# Shaping a minibinder against a STAS/SEC14 domain protein

The target is a STAS/SEC14 domain-containing protein from Cytophagales. Its site is a largely helical surface, bordered by strand and loop residues, and the binder is a 68-residue miniprotein.

Target sequence: MKESVFENEFVESFVDQEKGIYCYYWKSANRAMTPEQYQAEITRQANYILQFKPKFVLVDFRASGFIIDPDLQGFVTQSLFQNLINVGTQKLAIIQTEDYILQLSVIQTVNEQKNTQYITQYFSSVEEAEEWFKDKP

Starting binder: MKIIKLSKEEREKLEKEVLEQLKKQFKGAKGFDISKFDLSKLSDEQLYQLYEFIRRKQEKIEKEEKKQ

Computed backbone of the complex, before any changes:
């Protein structure tokens, strides 16, 4: 059972505590975020990860318009991805965008985190990612 | 802002360099299909912007490696 957690003009998030899934979906208005607004939203998601301690995390970039500048990528790894490590998350699913530079910025950010116990994979749809969550590690 | 125009030779060199860097930076990205990136569809300006984004990441990596 998926429950709404948070929504503003930039992001919407949900949790399914029975399945251990935490997910957030970027909205296209996020293209207008300042770096400080982006950091605030990432901090918010990092805090929900600490709260729910999800087994699986899904992030949907299909509507995202915010390119993660290389100077911001370390912030994401040190906050959100570090929390994935700390709570024992097993799988991170990323629903990819078709924007070349934006998708590259996401991959660069994911690849910056080292020594993880979680496995990251990219998908074109939420359905594919949720099917993957059912697979054994 | 300057209009970016590349000669045929400059365009070919830049596409080759960008493709090589994409393959390196996407290494290990499970489930990602690099064939979805068709560089020939990009304008000279778009290709140059992609190249600059790649280059800025490489410079940051090199600076961080020197500090450690």
């Amino acid at each position: 059972m998926k429950e709404s957690v948070f929504e503003n003009e930039f992001v919407e998030s949900f949790v399914d505590q029975e399945k251990g899934i935490y997910c957030y979906y970027w909205k296209s208005a996020n293209r207008a975020m300042t770096p400080e607004q982006y950091q605030a939203e990432i901090t918010r998601q990092a805090n929900y990860i600490l709260q729910f301690k999800p087994k699986f995390v899904l992030v949907d970039f299909r509507a995202s318009g915010f390119i993660i500048d290389p100077d911001l990528q370390g912030f994401v790894t040190q906050s959100l991805f570090q929390n994935l490590i700390n709570v024992g998350t097993q799988k991170l699913a990323i629903i990819q965008t078709e924007d070349y530079i934006l998708q590259l910025s996401v991959i660069q950010t994911v690849n910056e985190q080292k020594n993880t116990q979680y496995i990251t994979q990219y998908f074109s749809s939420v359905e594919e990612a949720e099917e993957w969550f059912k697979d054994k590690p | 802002m300057k209009i970016i125009k590349l000669s045929k030779e400059e365009r070919e060199k830049l596409e080759k360099e960008v493709l090589e860097q994409l393959k390196k930076q996407f290494k290990g990205a499970k489930g990602f299909d690099i064939s979805k990136f068709d560089l020939s569809k990009l304008s000279d300006e778009q290709l140059y912007q992609l190249y600059e984004f790649i280059r800025r990441k490489q410079e940051k990596i090199e600076k961080e490696e020197k500090k450690q």

The target offers a mostly nonpolar patch of Tyr100, Ile101, Leu104 and Ile107, a strand carrying Gln121 and Tyr122, and the acidic Asp69, Asp71 and Glu112. Each variant is made from, and compared with, the best design so far. All structures and outcomes here are computed predictions, and real binding may differ.

## 1. K30Q

The binder's loop residue Lys30 rests against the target's Gln121 and shares a backbone hydrogen bond with Tyr122. Does K30Q damage binding?

Result: It doesn't; predicted binding is stable, and the starting design stays. Glutamine keeps both interactions, suggesting that the positive charge matters little here.

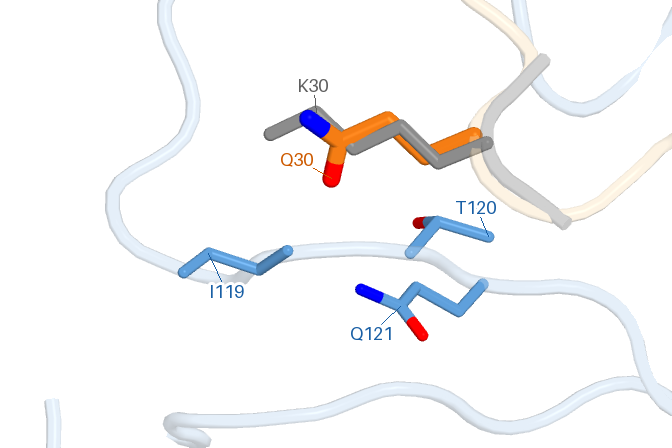
K30Q beside the target's Ile119, Thr120 and Gln121, with the old side chain gray, the new one orange and target residues blue. In every panel, a dashed line is a polar contact in that particular model; the text goes by what most predictions agree on, which may be fewer bonds.

## 2. K30A and F32S

In the same binder loop as Lys30, Phe32 nestles among the target's Gln96, Gln103, Ile107 and Tyr122. Do K30A and F32S improve, impair or maintain binding?

Result: They likely impair it greatly, and both are dropped. No reliable bound arrangement emerges. Small, polar serine may leave the space around residue 32 unfilled, though alanine could share the blame.

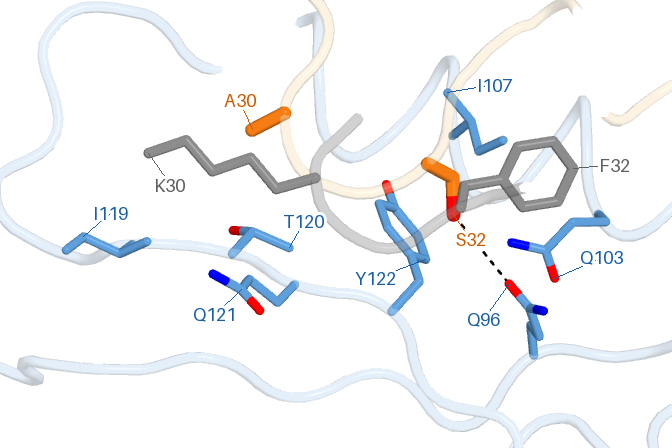
K30A and F32S, with target residues including Gln103, Ile107, Gln121 and Tyr122.

## 3. G31S

The binder's Gly31, also in this loop, only grazes the target's Gln96 and Tyr122. Is G31S likely to be harmful to binding?

Result: Yes, likely very harmful, so glycine stays. The binder's placement becomes uncertain. Glycine permits backbone angles that other residues resist, and the loop may need that freedom.

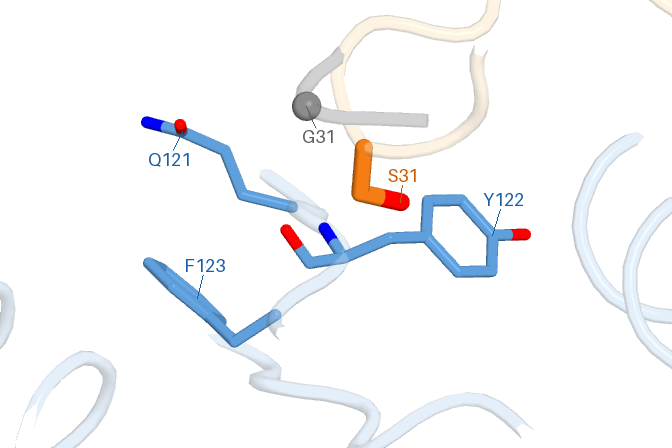
G31S laid onto the earlier design's pose, near the target's Gln121, Tyr122 and Phe123.

## 4. F26H and F37Y

Phe26, in the binder's first helix, covers the target's Leu104 and Ile107, while Phe37, in the loop, meets Tyr100 and Gln103. Do F26H and F37Y reduce affinity?

Result: Yes, predicted affinity falls sharply, and neither is kept. The complex has no dependable structure. Both replacements add polarity, which may be costly against nonpolar surface, but their effects cannot be separated.

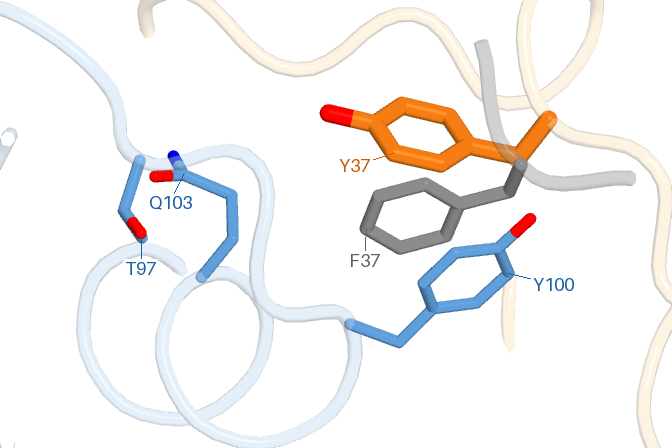
F37Y laid onto the earlier design's pose, with the target's Thr97, Tyr100 and Gln103.

## 5. Q25S and R56K

Gln25, in the binder's first helix, hydrogen-bonds to the target's Gln108 and, through the backbone, to Asn111. Arg56, in the second helix, forms a salt bridge with the target's Asp69. Do Q25S and R56K damage binding?

Result: They don't; predicted binding improves, making this the best design so far. Ser25 retains only the backbone bond. Lys56 keeps the salt bridge and adds contact with the target's Pro70, while the binder's Phe53 leaves the target's Gln108. The shorter side chains may fit more comfortably, but neither can be credited alone.

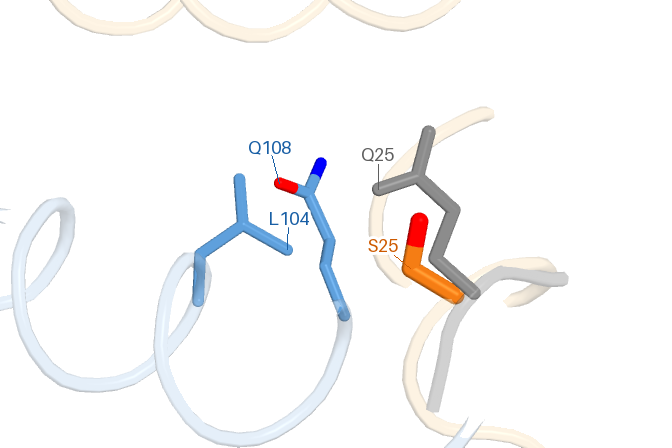
Q25S with the target's Leu104 and Gln108.

## 6. K30Q and L39F

The binder's Lys30 now also hydrogen-bonds to the target's Gln121, and its loop residue Leu39 leans on the target's Tyr100. Do K30Q and L39F improve, impair or maintain binding?

Result: They likely impair it severely and are discarded. No convincing complex is predicted. Because K30Q was tolerated in the starting design, crowding by Phe39 is the likelier cause, though this remains unproven.

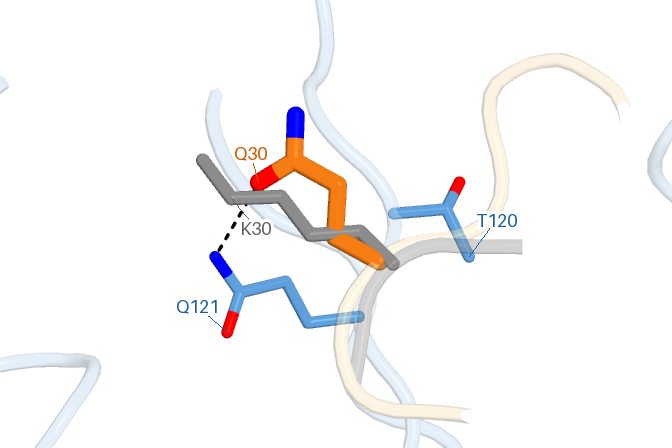
K30Q with the target's Thr120 and Gln121.

## 7. S25Q and Y48M

The binder's Ser25 makes a backbone hydrogen bond to the target's Asn111; Tyr48, in its second helix, has no lasting target contact. Are S25Q and Y48M likely to be harmful to binding?

Result: Yes, likely very harmful, and neither is retained. Gln25 loses that bond and merely brushes the target's Gln108, which the binder's Phe53 touches again. Met48 stays clear of the target. The lost bond may matter, or methionine may disturb the binder's own fold.

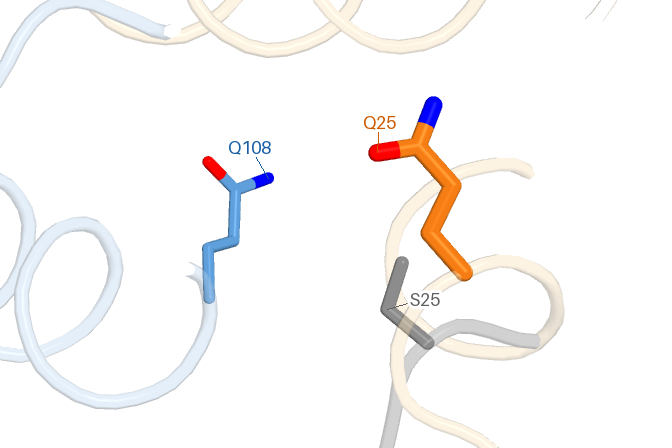
S25Q near the target's Gln108, with the old binder laid onto the new pose.

## 8. I3L and Q49F

Ile3, in a loop near the binder's start, has no steady target contact, and Gln49, in the second helix, scarcely reaches the target's Ile101. Do I3L and Q49F reduce affinity?

Result: Yes, predicted affinity decreases, so the pair is set aside. Leu3 remains off the interface, while Phe49 settles against the target's Ile101. That added nonpolar contact does not explain the decline.

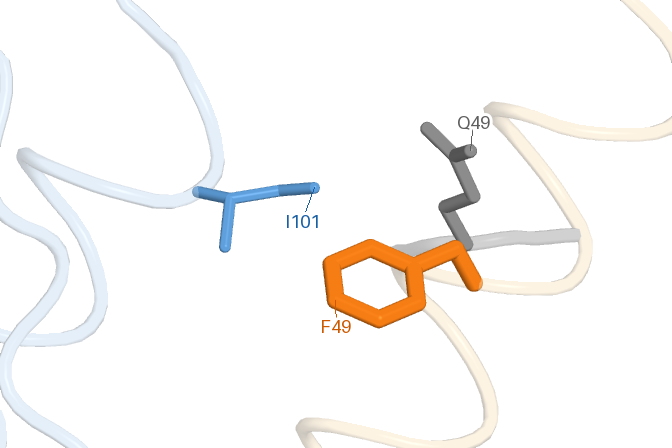
Q49F with the target's Ile101.

## 9. F37W

The ring of the binder's Phe37 lies against the target's Tyr100 and Gln103. Does F37W damage binding?

Result: It doesn't; predicted binding improves, and this becomes the best design so far. Trp37 keeps the same partners, and the binder's Phe53 regains the target's Gln108. Tryptophan's broader ring probably covers this surface more fully.

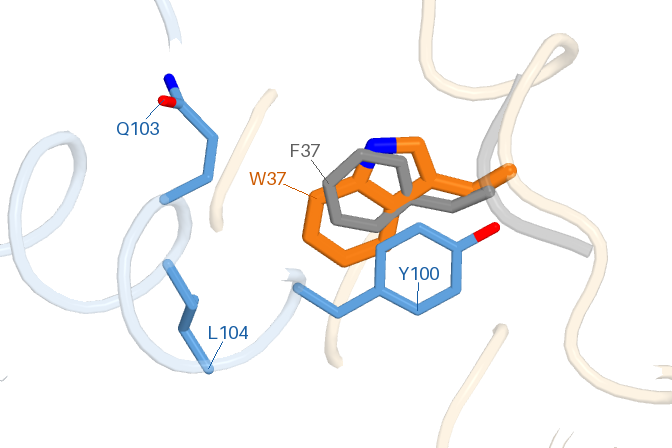
F37W with the target's Tyr100, Gln103 and Leu104.

## 10. F26L and F53Y

The binder's Phe26 covers the target's Leu104 and Ile107. Its Phe53, in the second helix, sits among the target's Ile67, Asp69, Pro70, Ile101, Leu104, Ser105 and Gln108. Do F26L and F53Y improve, impair or maintain binding?

Result: They likely impair it greatly, so both phenylalanines stay. The binder finds no trustworthy placement. Leucine may cover too little, or tyrosine's hydroxyl may not fit the enclosed pocket.

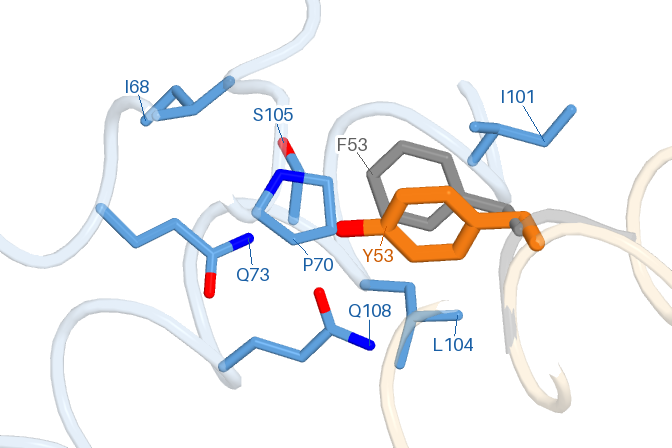
F53Y laid onto the earlier design's pose, amid target residues including Pro70, Ile101, Leu104 and Ser105.

## 11. F26D and D38E

Besides Phe26 on the target's Leu104 and Ile107, this variant alters the binder's loop residue Asp38, which has a backbone hydrogen bond to the target's Tyr100. Are F26D and D38E likely to be harmful to binding?

Result: Yes, likely very harmful, and both are dropped. Glu38 preserves the bond, but Asp26 makes no stable target contact. The binder's Trp37 now reaches the target's Leu104. The probable cost is trading a nonpolar ring for a short, charged group.

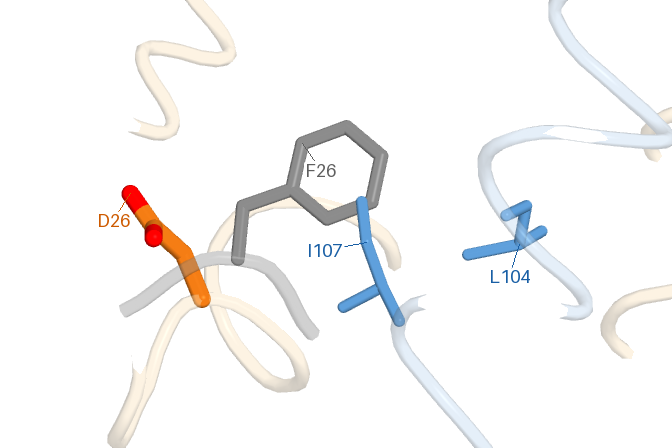
F26D with the target's Leu104 and Ile107.

## 12. F26Y and F53H

The binder's Phe26 and Phe53 both touch the target's Leu104, with Phe53 extending toward Ile67 and Pro70. Do F26Y and F53H reduce affinity?

Result: Yes, predicted affinity drops steeply, and neither is kept. The bound structure is unreliable. Both residues remain aromatic but become more polar, hinting that a ring alone is insufficient at one or both positions.

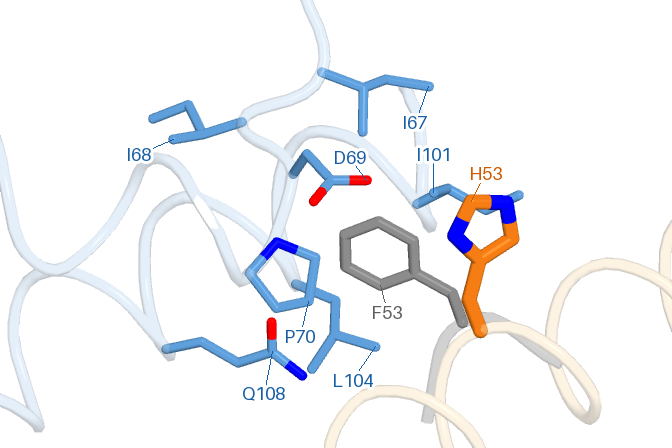
F53H laid onto the earlier design's pose, with target residues including Ile67, Pro70, Ile101 and Leu104.

## 13. L22Q

Leu22, in the binder's first helix, presses against the target's Leu104. Does L22Q damage binding?

Result: It does; predicted binding suffers badly, so leucine stays. Gln22 has no persistent target contact. Its polar amide is probably a poor partner for a leucine side chain.

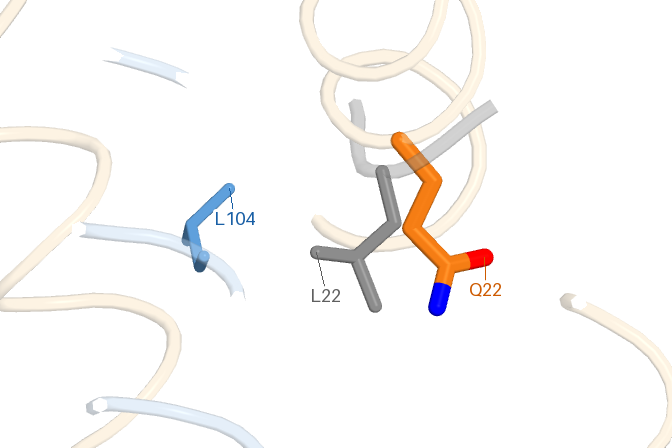
L22Q with the target's Leu104.

## 14. L50F

Leu50, in the binder's second helix, contacts the target's Ile101. Does L50F improve, impair or maintain binding?

Result: It likely impairs it greatly and is discarded. Phe50 reaches the target's Tyr100, Ile101 and Leu104, but the binder's Phe53 loses the target's Asp69 and Gln108. The extra bulk may unseat that neighbor.

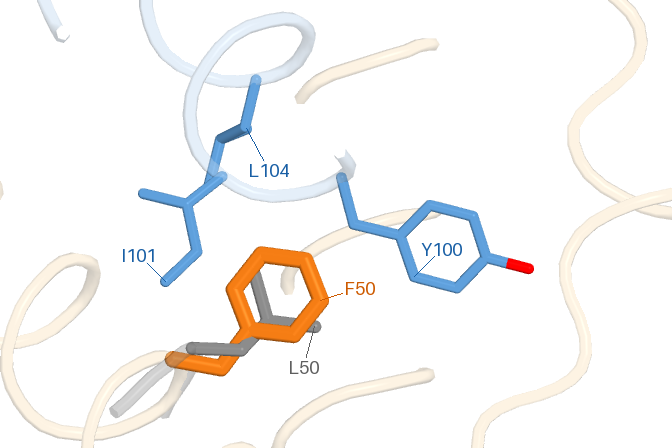
L50F with the target's Tyr100, Ile101 and Leu104.

## 15. K30F and F53I

The binder's Lys30 lies along the target's Gln121 and Tyr122, while its Phe53 fills the pocket between the target's Pro70 and Ile101. Are K30F and F53I likely to be harmful to binding?

Result: Yes, likely very harmful, and neither is retained. Phe30 keeps only the backbone bond to the target's Tyr122, and Ile53 touches only Pro70 and Leu104. The binder's Leu50 gains the target's Leu104, and its Lys56 forms a salt bridge to the target's Asp71. These apparently cannot offset an underfilled pocket, the lost Gln121 contact, or both.

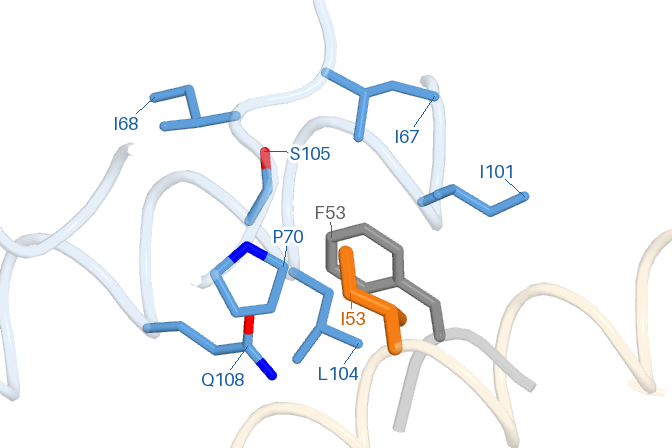
F53I with target residues including Ile67, Pro70, Ile101 and Leu104.

## 16. I3L and F32M

The binder's Ile3 lies off the interface, and its Phe32 sits among the target's Gln96, Gln103, Ile107 and Tyr122. Do I3L and F32M reduce affinity?

Result: No, predicted affinity increases, and both are kept. Leu3 still makes no steady contact, and Met32 holds the same partners, while the binder's Phe26 and Phe53 lose the target's Leu104. Flexible methionine may fit better, but the contacts do not explain the gain, and neither replacement was tested alone.

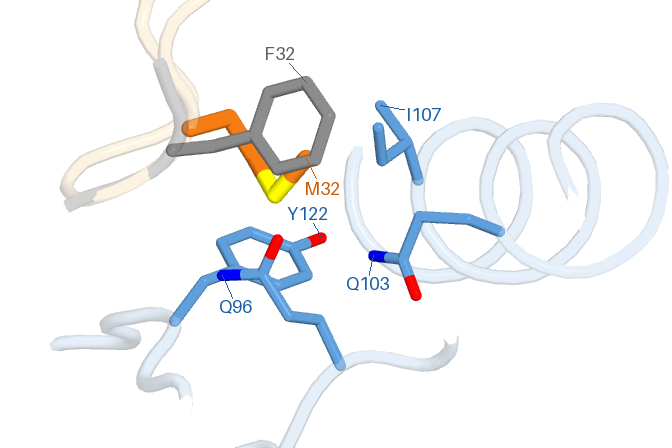
F32M with the target's Gln96, Gln103, Ile107 and Tyr122.

## The final design

The best design overall carries I3L, Q25S, F32M, F37W and R56K. It is predicted to bind far better than the start, with a confidently modelled interface.

Final binder: MKLIKLSKEEREKLEKEVLEQLKKSFKGAKGMDISKWDLSKLSDEQLYQLYEFIRKKQEKIEKEEKKQ

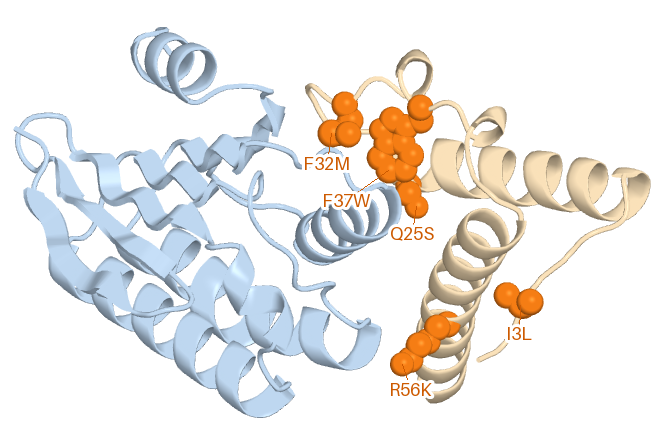
The final complex, with the target pale blue, the binder pale orange and side chains that differ from the start as orange spheres.

## What this target wants

The predictions favor well-fitted nonpolar side chains on the binder: Leu22 against the target's Leu104, Phe26 against Ile107, Leu50 against Ile101, and Phe53 in the pocket beside Pro70. In the loop, they favor tryptophan at 37 against the target's Tyr100 and Gln103, a sizeable nonpolar residue such as methionine at 32, and glycine at 31.

Around this core, the favored design has backbone hydrogen bonds from binder positions 25, 30 and 38 to the target's Asn111, Tyr122 and Tyr100. Its lysines at 56, 57 and 60 pair with the target's Asp69, Glu112 and Asp71.

The predictions disfavor a polar residue at binder position 22, serine at 31 and extra bulk at 50. Every variant altering Phe26 or Phe53 also fared far worse, though always with a second replacement. Added contact alone is a poor guide: the predictions favor side chains that fit without disturbing their neighbors.